The target is the 4-fold beta flower protein from Pseudomonadota, or possibly one domain of it.

Target sequence: MRAAFLMIALVTTFAPAYAAQEISLFSSSGEAVAYVAVDDDLTIYLWEGKPVAYLVPINDTEFNVFSFEGTHLGWFVSGLLRDHEGNAACAVKGAISMTNLEGLKGLKELKPLKGLKELTPLRPLFSSTWSQVPCEGLLQQ

Starting nanobody, numbered sequentially along the chain: QVQLVETGGGLVQPGGSLRLSCTASGFSSRIVVATWYRQAPGKQRELVAVIFGGDAITNYTDSVRGRFTISRDNTKNMVYLQMNSLKPEDTAVYYCNVYGNKSWGQGTQVTVSS

Modelled complex:
């Protein structure tokens, strides 16, 4: 008679993210593609849970955006994430006129160590124009 | 380095209102992100509200949305929570925090009871 050893697999349930502390970022199409995790060192995650960038305060209203490699990606100002041409690539809810229903977020992956930040480039004039680079594309550069 | 002092709690009847205040002080304390948390007896501390990006971005846990309003005054290094239409389930110790700070204040007790 073979003794069956029951292996109890630890089922990691997908715990609800701290919804109030996660600020969704939308593409120009109104699709939620990323979010800012406010209580996680202002980390930007893709919707599937990949950590791609983080915010660094310039002042009480404006932020630089860096990749984990230390590349400057743009600026987060007035609810818009702007590329180096000053055009908007990502928007928070309320900064865009139409947003789609948000899907379930993926599990967060472990953050890499932050690389040495490059010197911040001169800030362009900000426009009312959408970037030709999609939000997810800017965040992954 | 940041010192947090919460005030404004008390005993209130259901349907009542309270305004909580949080003083955030330190040598270089400008409030960039501010949060309110609460902890009911026997429960984990939960985030209630966040204000971010120059007051343009607020978010709330679902149970308080439409009843609570977070605000700040950077000229005074103050964070506020206006609580309206209070319910017994809002009974908790309320704590504030600000970006870059890892220590907690003592909190302020809110009790909603008939």
């Amino acid at each position: 008679m073979r003794a069956a050893f029951l292996m109890i697999a630890l089922v990691t349930t997908f715990a609800p993210a701290y919804a109030a502390q996660e600020i969704s970022l939308f593409s120009s199409s109104g699709e939620a593609v990323a979010y800012v995790a406010v209580d996680d060192d202002l980390t930007i995650y893709l919707w599937e849970g990949k950590p791609v960038a983080y915010l660094v305060p310039i002042n009480d209203t404006e932020f630089n955006v860096f990749s984990f490699e230390g590349t400057h990606l743009g600026w987060f100002v007035s609810g818009l994430l702007r590329d180096h041409e000053g055009n908007a690539a990502c928007a928070v809810k309320g900064a865009i006129s139409m947003t789609n229903l948000e899907g379930l977020k993926g599990l967060k992956e472990l953050k890499p160590l932050k690389g040495l930040k490059e010197l911040t480039p001169l800030r362009p004039l900000f426009s009312s124009t959408w970037s030709q680079v999609p939000c997810e594309g800017l965040l992954q550069q | 380095q940041v010192q947090l002092v919460e005030t404004g709690g008390g005993l209130v009847q259901p349907g009542g209102s309270l305004r909580l205040s949080c003083t955030a002080s330190g040598f270089s304390s400008r409030i960039v992100v501010a949060t309110w948390y609460r902890q009911a007896p026997g429960k984990q501390r939960e985030l209630v509200a966040v204000i971010f990006g120059g007051d343009a971005i607020t978010n709330y846990t679902d149970s308080v949305r439409g009843r609570f309003t977070i605000s700040r005054d950077n000229t005074k290094n103050m964070v506020y929570l206006q609580m309206n239409s209070l319910k017994p389930e809002d009974t908790a110790v309320y704590y504030c925090n600000v970006y870059g700070n890892k220590s907690w204040g003592q909190g302020t007790q809110v009790t909603v009871s008939s």

All structures and binding effects described here come from computation rather than measurement.

## Variant 1

Mutating threonine 35 to asparagine, glycine 53 to serine and isoleucine 57 to tryptophan gives a variant predicted to bind far worse than the starting nanobody, which remains the reference. No reliable complex is modelled. In the reference, Thr35 makes no consistent contact, Gly53 grazes target Asp60, Thr61 and Phe63, and Ile57 rests on target Ile23, Phe76, Gly79 and Val92. Either CDR2 mutation could crowd the interface, but their effects are not separated.

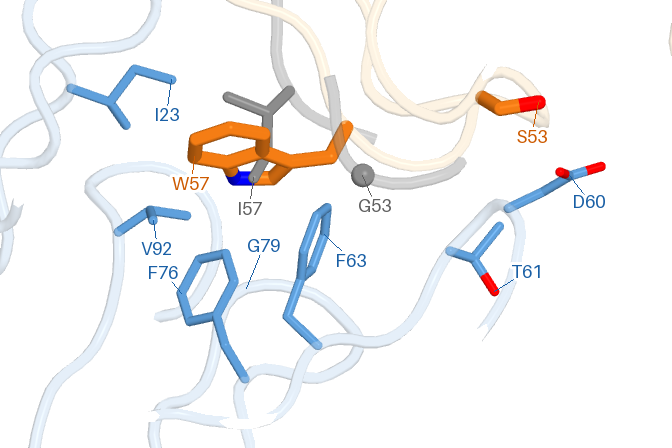
Isoleucine 57 to tryptophan and glycine 53 to serine near target Ile23, Asp60, Phe63 and Phe76, with old side chains gray, new ones orange and target residues blue. Throughout, dashed lines are the polar contacts of just the one model drawn; the discussion ignores those that don't recur across predictions.

## Variant 2

Glycine 53 to alanine with tyrosine 99 to isoleucine ranks lower, and the reference is kept. Tyr99, in CDR3, hydrogen-bonds to target Asp41 and lies against Leu42 and Pro57. Isoleucine offers neither the hydroxyl nor the flat ring, while alanine adds a methyl group close to the target. The binding mode becomes uncertain, and either mutation may be responsible.

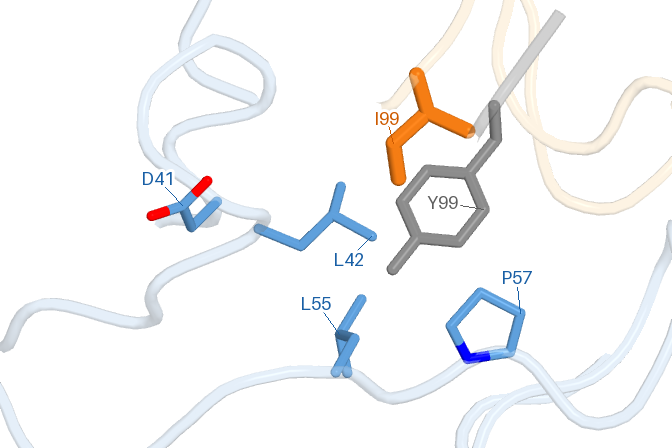
Tyrosine 99 to isoleucine beside target Asp41, Leu42 and Pro57.

## Variant 3

Alanine 56 to leucine is predicted to be beneficial and is carried into the new reference. Ala56 has no persistent contact, whereas the longer leucine reaches target Ser78. Binder Gly54 also gains a backbone-to-backbone hydrogen bond with target Asp60, and binder Asn59 now touches target Ile23. The leucine probably both extends the interface and helps seat CDR2.

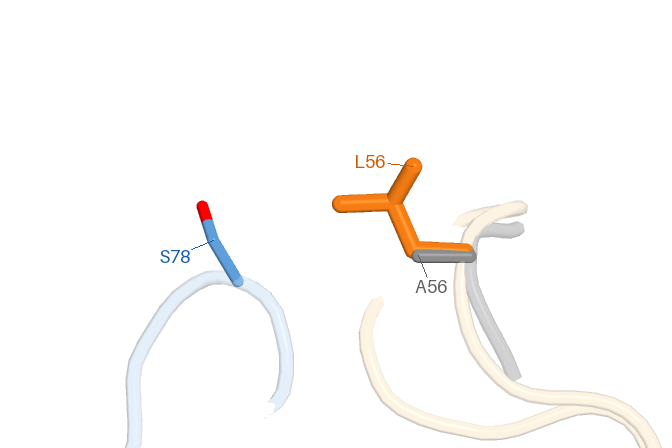
Alanine 56 to leucine beside target Ser78.

## Variant 4

Valine 32 to proline with isoleucine 57 to threonine is predicted to bind much more weakly and is discarded. Proline keeps the valine's contacts with target Pro57 and Phe63 and adds Asp60, to which binder Ile31 gains a backbone hydrogen bond. Thr57, however, loses target Ile23 and Phe76, retaining only Val92. The Gly54 hydrogen bond and the Leu56 contact also disappear, suggesting that the gains in CDR1 do not offset a loosened CDR2.

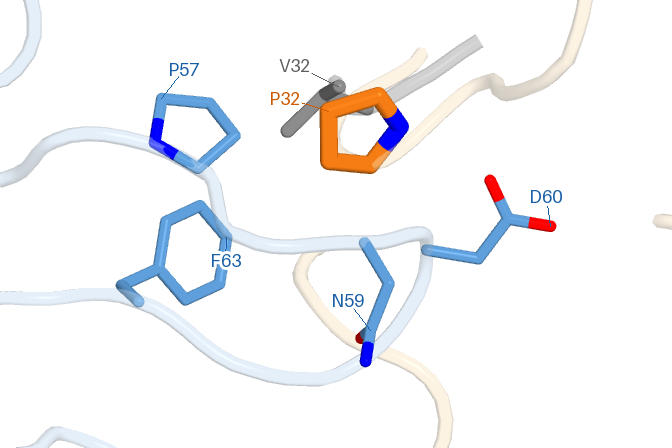
Valine 32 to proline near target Pro57, Asp60 and Phe63.

## Variant 5

Three CDR1 mutations, serine 28 to threonine, arginine 30 to serine and valine 32 to alanine, are together expected to enhance affinity, and all enter the reference. Position 28 has no stable contact before or after. Ser30 only brushes target Asn59 and Asp60, against which the arginine packed. Ala32 preserves the contacts with target Pro57 and Phe63, and binder Val33 now reaches Phe63 too. Smaller side chains may let the loop settle closer, although no single mutation can be credited.

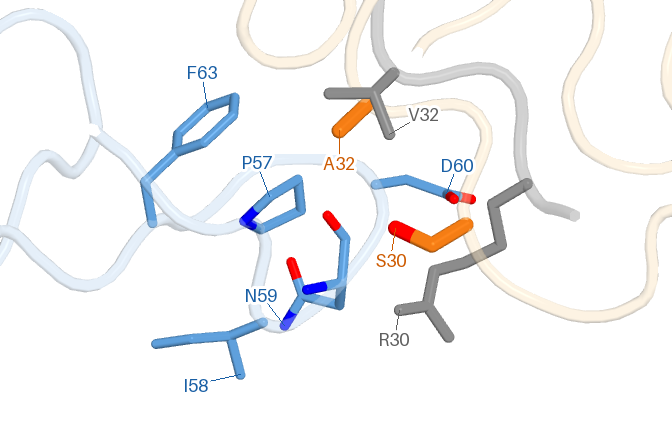
Valine 32 to alanine and arginine 30 to serine near target Pro57, Asn59, Asp60 and Phe63.

## Variant 6

On its own, isoleucine 57 to threonine is predicted to bind worse, so the isoleucine stays. Threonine still touches target Ile23 and Val92 but loses Phe76. Binder Gly54 and Asn74 both give up their hydrogen bonds to target Asp60, and binder Asn59 trades its contact with Ile23 for a hydrogen bond to the Ala19 backbone. A shorter, polar side chain appears to fit this hydrophobic patch poorly, consistent with variant 4.

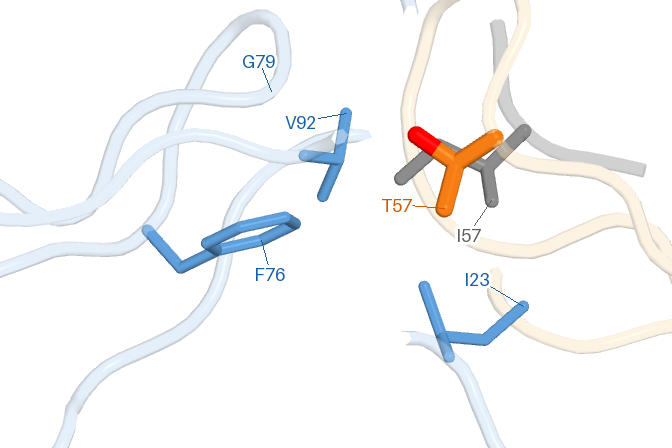
Isoleucine 57 to threonine among target Ile23, Phe76 and Val92.

## Variant 7

Leucine 56 to phenylalanine is predicted to be neutral, and the reference retains leucine. The ring keeps the contact with target Ser78 and extends to Gly79 and Ala95. Why this extra packing brings no benefit is not evident from the contacts.

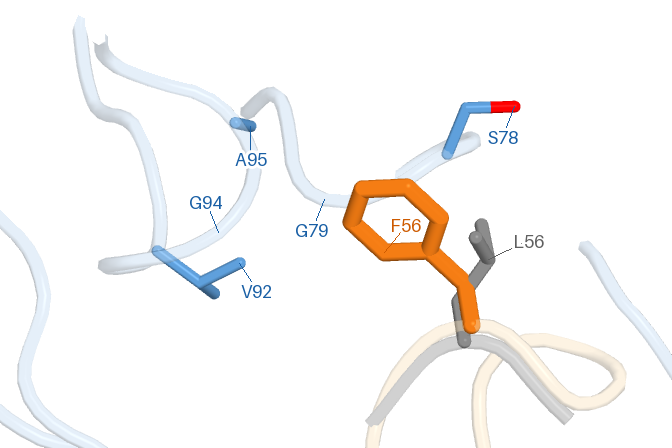
Leucine 56 to phenylalanine near target Ser78, Gly79 and Ala95.

## Variant 8

With serine 30 to aspartate and glycine 54 to arginine, the variant ranks far lower and is not retained. Arg54 keeps the backbone hydrogen bond to target Asp60, adds a salt bridge to it and leans on Asp60 and Thr61. Binder Asp55 also bonds to the target's Ser78 backbone. However, Leu56 leaves target Ser78, Ile57 leaves Val92, and binder Asn59 loses its bond to the Ala20 backbone. The arginine may displace CDR2, and Asp30, which grazes target Asp60, may be repelled by the like charge.

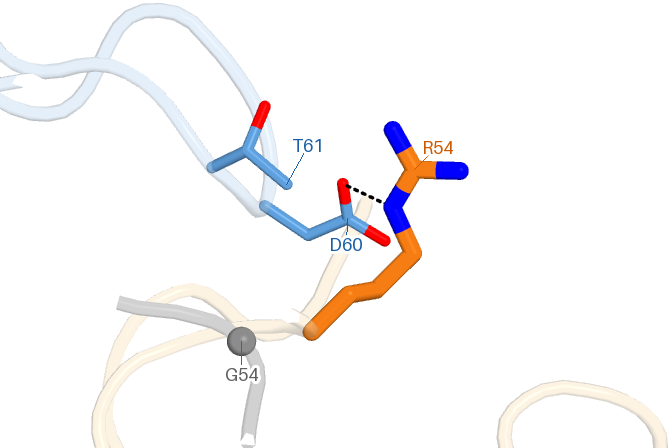
Glycine 54 to arginine beside target Asp60 and Thr61.

## Variant 9

Alanine 32 to asparagine with phenylalanine 52 to tyrosine is predicted to be strongly deleterious, leaving the reference unchanged. The variant has no well-defined placement on the target. In the reference, Ala32 sits on target Pro57 and Phe63, and Phe52 on Leu55, Phe63 and Phe76. Both mutations bring polar groups to nonpolar surfaces, where shedding water is likely to be costly.

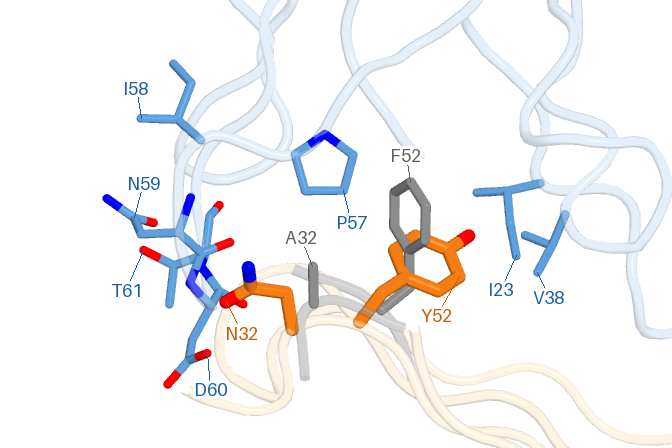
Phenylalanine 52 to tyrosine and alanine 32 to asparagine, overlaid on the reference pose near target Ile23, Val38, Pro57 and Asp60.

## Variant 10

Asparagine 59 to glutamine leaves predicted binding essentially unchanged and is not adopted. The asparagine hydrogen-bonds to the backbone of target Ala20 and Glu22 and touches Ala20 and Ile23. Glutamine keeps those bonds and adds one to the Ala19 backbone, but loses the packing. The gain and loss may cancel.

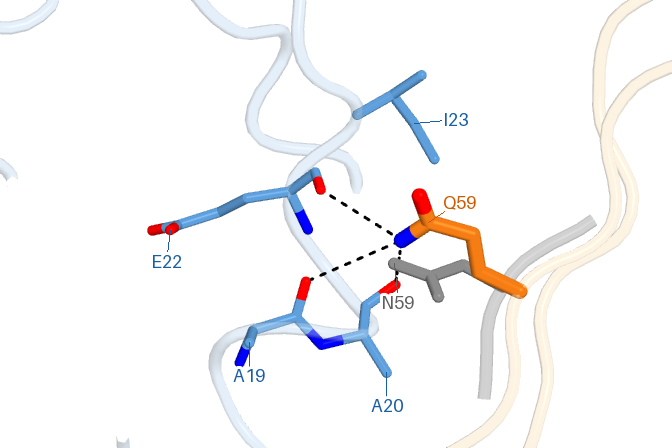
Asparagine 59 to glutamine alongside target Ala19, Ala20, Glu22 and Ile23.

## Variant 11

Combining valine 33 to methionine, glycine 53 to arginine and leucine 56 to phenylalanine is expected to reduce affinity sharply, and the reference stands. No dependable pose emerges. Phe56 was tolerated alone, so suspicion falls on the other mutations. Methionine lengthens a side chain already fitted against target Leu42 and Phe63, and arginine introduces bulk where Gly53 skims target Asp60, Thr61 and Phe63.

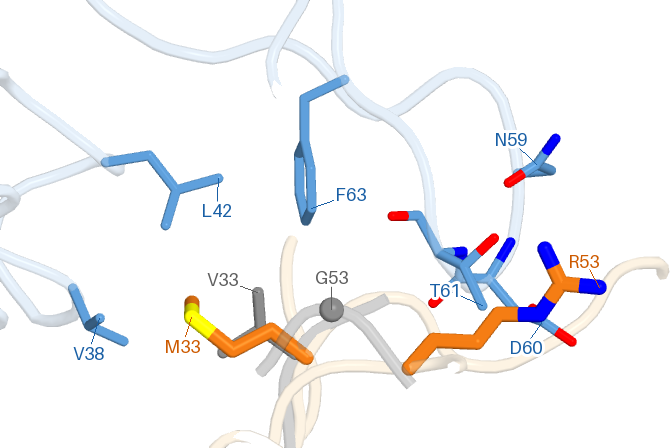
Valine 33 to methionine and glycine 53 to arginine, superimposed on the reference pose near target Leu42, Asp60 and Phe63.

## Variant 12

Valine 50 to proline, isoleucine 57 to glutamine and tyrosine 99 to isoleucine are together predicted to bind far worse, and none is kept. The complex cannot be modelled with confidence. Val50 normally contacts target Val38, and proline may distort the binder's strand there. Glutamine puts an amide at the Ile23, Phe76 and Val92 patch of the target, while Ile99 removes the ring from target Leu42 and Pro57. Any of these could contribute.

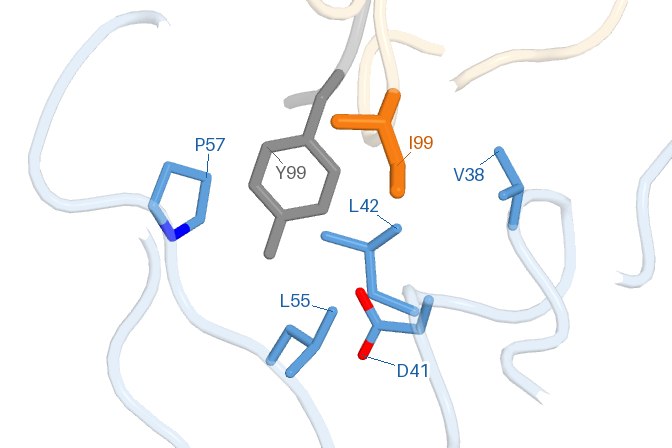
Tyrosine 99 to isoleucine, placed on the reference pose near target Asp41, Leu42 and Pro57.

## Variant 13

The variant carrying leucine 56 to valine, asparagine 59 to histidine and tyrosine 99 to methionine ranks much lower and is set aside. Its orientation on the target is uncertain. Valine may be too short to reach target Ser78, histidine may not reproduce the amide's bonds to the Ala20 and Glu22 backbone, and methionine lacks a flat face for Leu42 and Pro57.

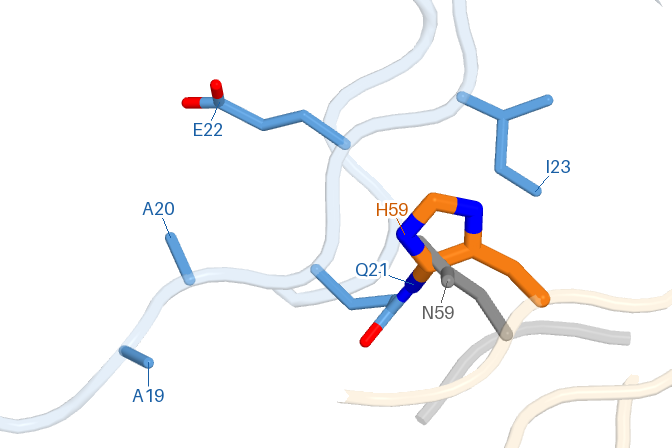
Asparagine 59 to histidine near target Ala20, Glu22 and Ile23.

## Variant 14

Isoleucine 31 to threonine with phenylalanine 52 to tyrosine is predicted to bind much more weakly, so the reference is unaltered. No convincing complex forms in the model. Ile31 only grazes target Asp60, whereas Phe52 lies against target Leu55, Phe63 and Phe76. Together with variant 9, this suggests that a hydroxyl is unwelcome at position 52, although tyrosine is never tested alone.

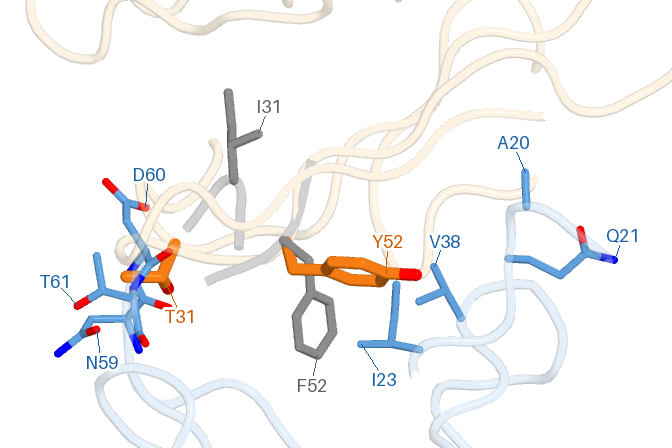
Phenylalanine 52 to tyrosine and isoleucine 31 to threonine, overlaid on the reference pose near target Ile23, Val38 and Asp60.

## Variant 15

Serine 30 to arginine with glycine 53 to asparagine is expected to reduce affinity and is dropped. Arg30 merely brushes target Ile58 and Asp60, and Asn53 stays near Asp60 and Thr61 but no longer touches Phe63. Binder Tyr99 gains contact with target Asp41, while binder Asn59 and Asn74 lose their hydrogen bonds to the Ala20 backbone and Asp60, respectively. The larger side chains may shift the nanobody on the target.

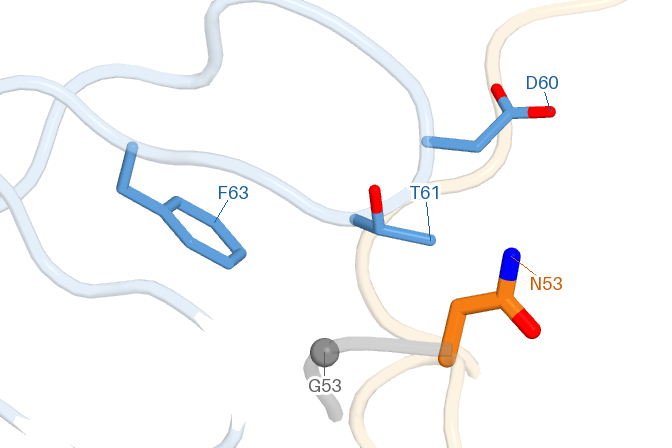
Glycine 53 to asparagine near target Asp60, Thr61 and Phe63.

## Variant 16

Phenylalanine 52 to leucine with tyrosine 99 to phenylalanine is predicted to bind more tightly, and this variant becomes the reference. Leu52 keeps target Phe63 and exchanges Leu55 and Phe76 for Ile23. Phe99 remains on target Leu42 and Pro57 and adds packing against Asp41. Tyr99 was no longer hydrogen-bonded to Asp41 in the preceding reference, so its hydroxyl is probably dispensable. Both new side chains are nonpolar and slightly smaller, which may improve the fit, but their contributions are not resolved.

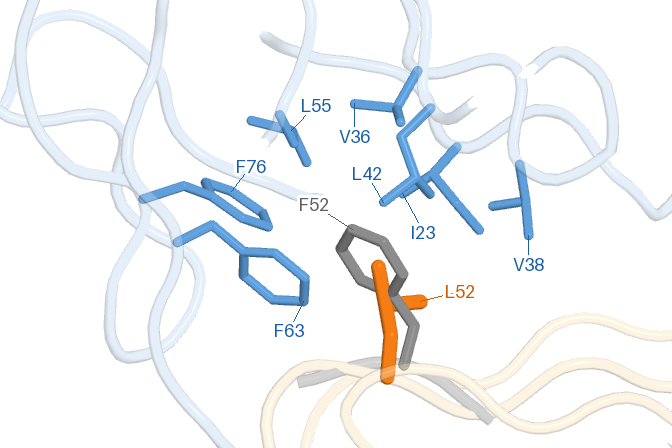
Phenylalanine 52 to leucine among target Ile23, Leu55, Phe63 and Phe76.

## Variant 17

Isoleucine 31 to leucine, alanine 32 to aspartate and valine 50 to proline are jointly predicted to be strongly deleterious and are not carried forward. The pose is again unreliable. Ile31 has only a marginal contact with target Asp60, but Ala32 sits against Pro57, Asp60 and Phe63, where aspartate would meet nonpolar surface and a like charge. Proline may also disturb the contact with target Val38.

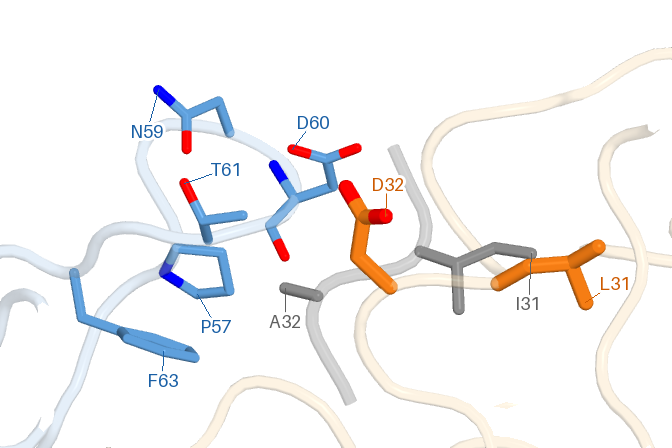
Alanine 32 to aspartate and isoleucine 31 to leucine, superimposed on the reference pose near target Pro57, Asp60 and Phe63.

## Final design

Variant 16 is the best overall, with a confidently modelled interface and much better predicted binding than the starting nanobody. It differs from the start at Thr28, Ser30, Ala32, Leu52, Leu56 and Phe99.

Final sequence: QVQLVETGGGLVQPGGSLRLSCTASGFTSSIAVATWYRQAPGKQRELVAVILGGDLITNYTDSVRGRFTISRDNTKNMVYLQMNSLKPEDTAVYYCNVFGNKSWGQGTQVTVSS

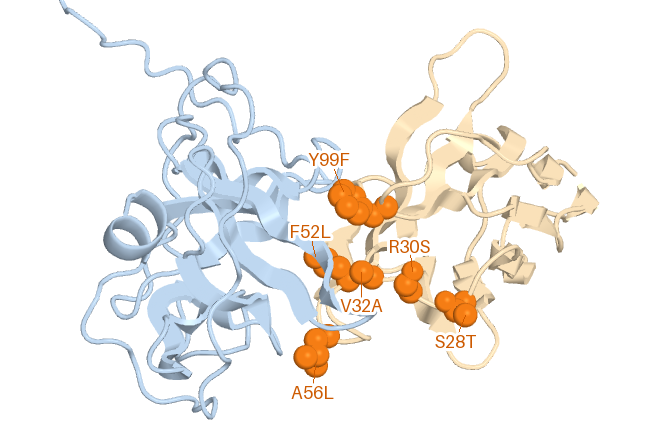
The final complex, with the target pale blue, the binder pale orange and side chains that differ from the start as orange spheres.

The predictions favor close nonpolar packing on this target. Small Ala32 and Val33 share target Phe63 with Leu52, while Val50 meets target Val38. Position 57 needs a hydrophobic side chain such as isoleucine for target Ile23, Phe76 and Val92. Leucine or phenylalanine at position 56 reaches target Ser78, and an aromatic ring at position 99 suits target Leu42 and Pro57.

Hydrogen bonds complete the modelled interface. An amide at binder position 59 engages the backbone of target Ala20 and Glu22. In the framework, Tyr37 bonds to target Asp39, Arg72 and Asn74 bond to Asp60, and Leu47 adds packing on Ala20, Gln21 and Asp39.

The predictions disfavor threonine at position 57 most directly. Evidence from combined mutations also argues against replacing Gly53 or Gly54, and against polar groups at 32 or 52, charges at 30, proline at 50 and nonaromatic side chains at 99.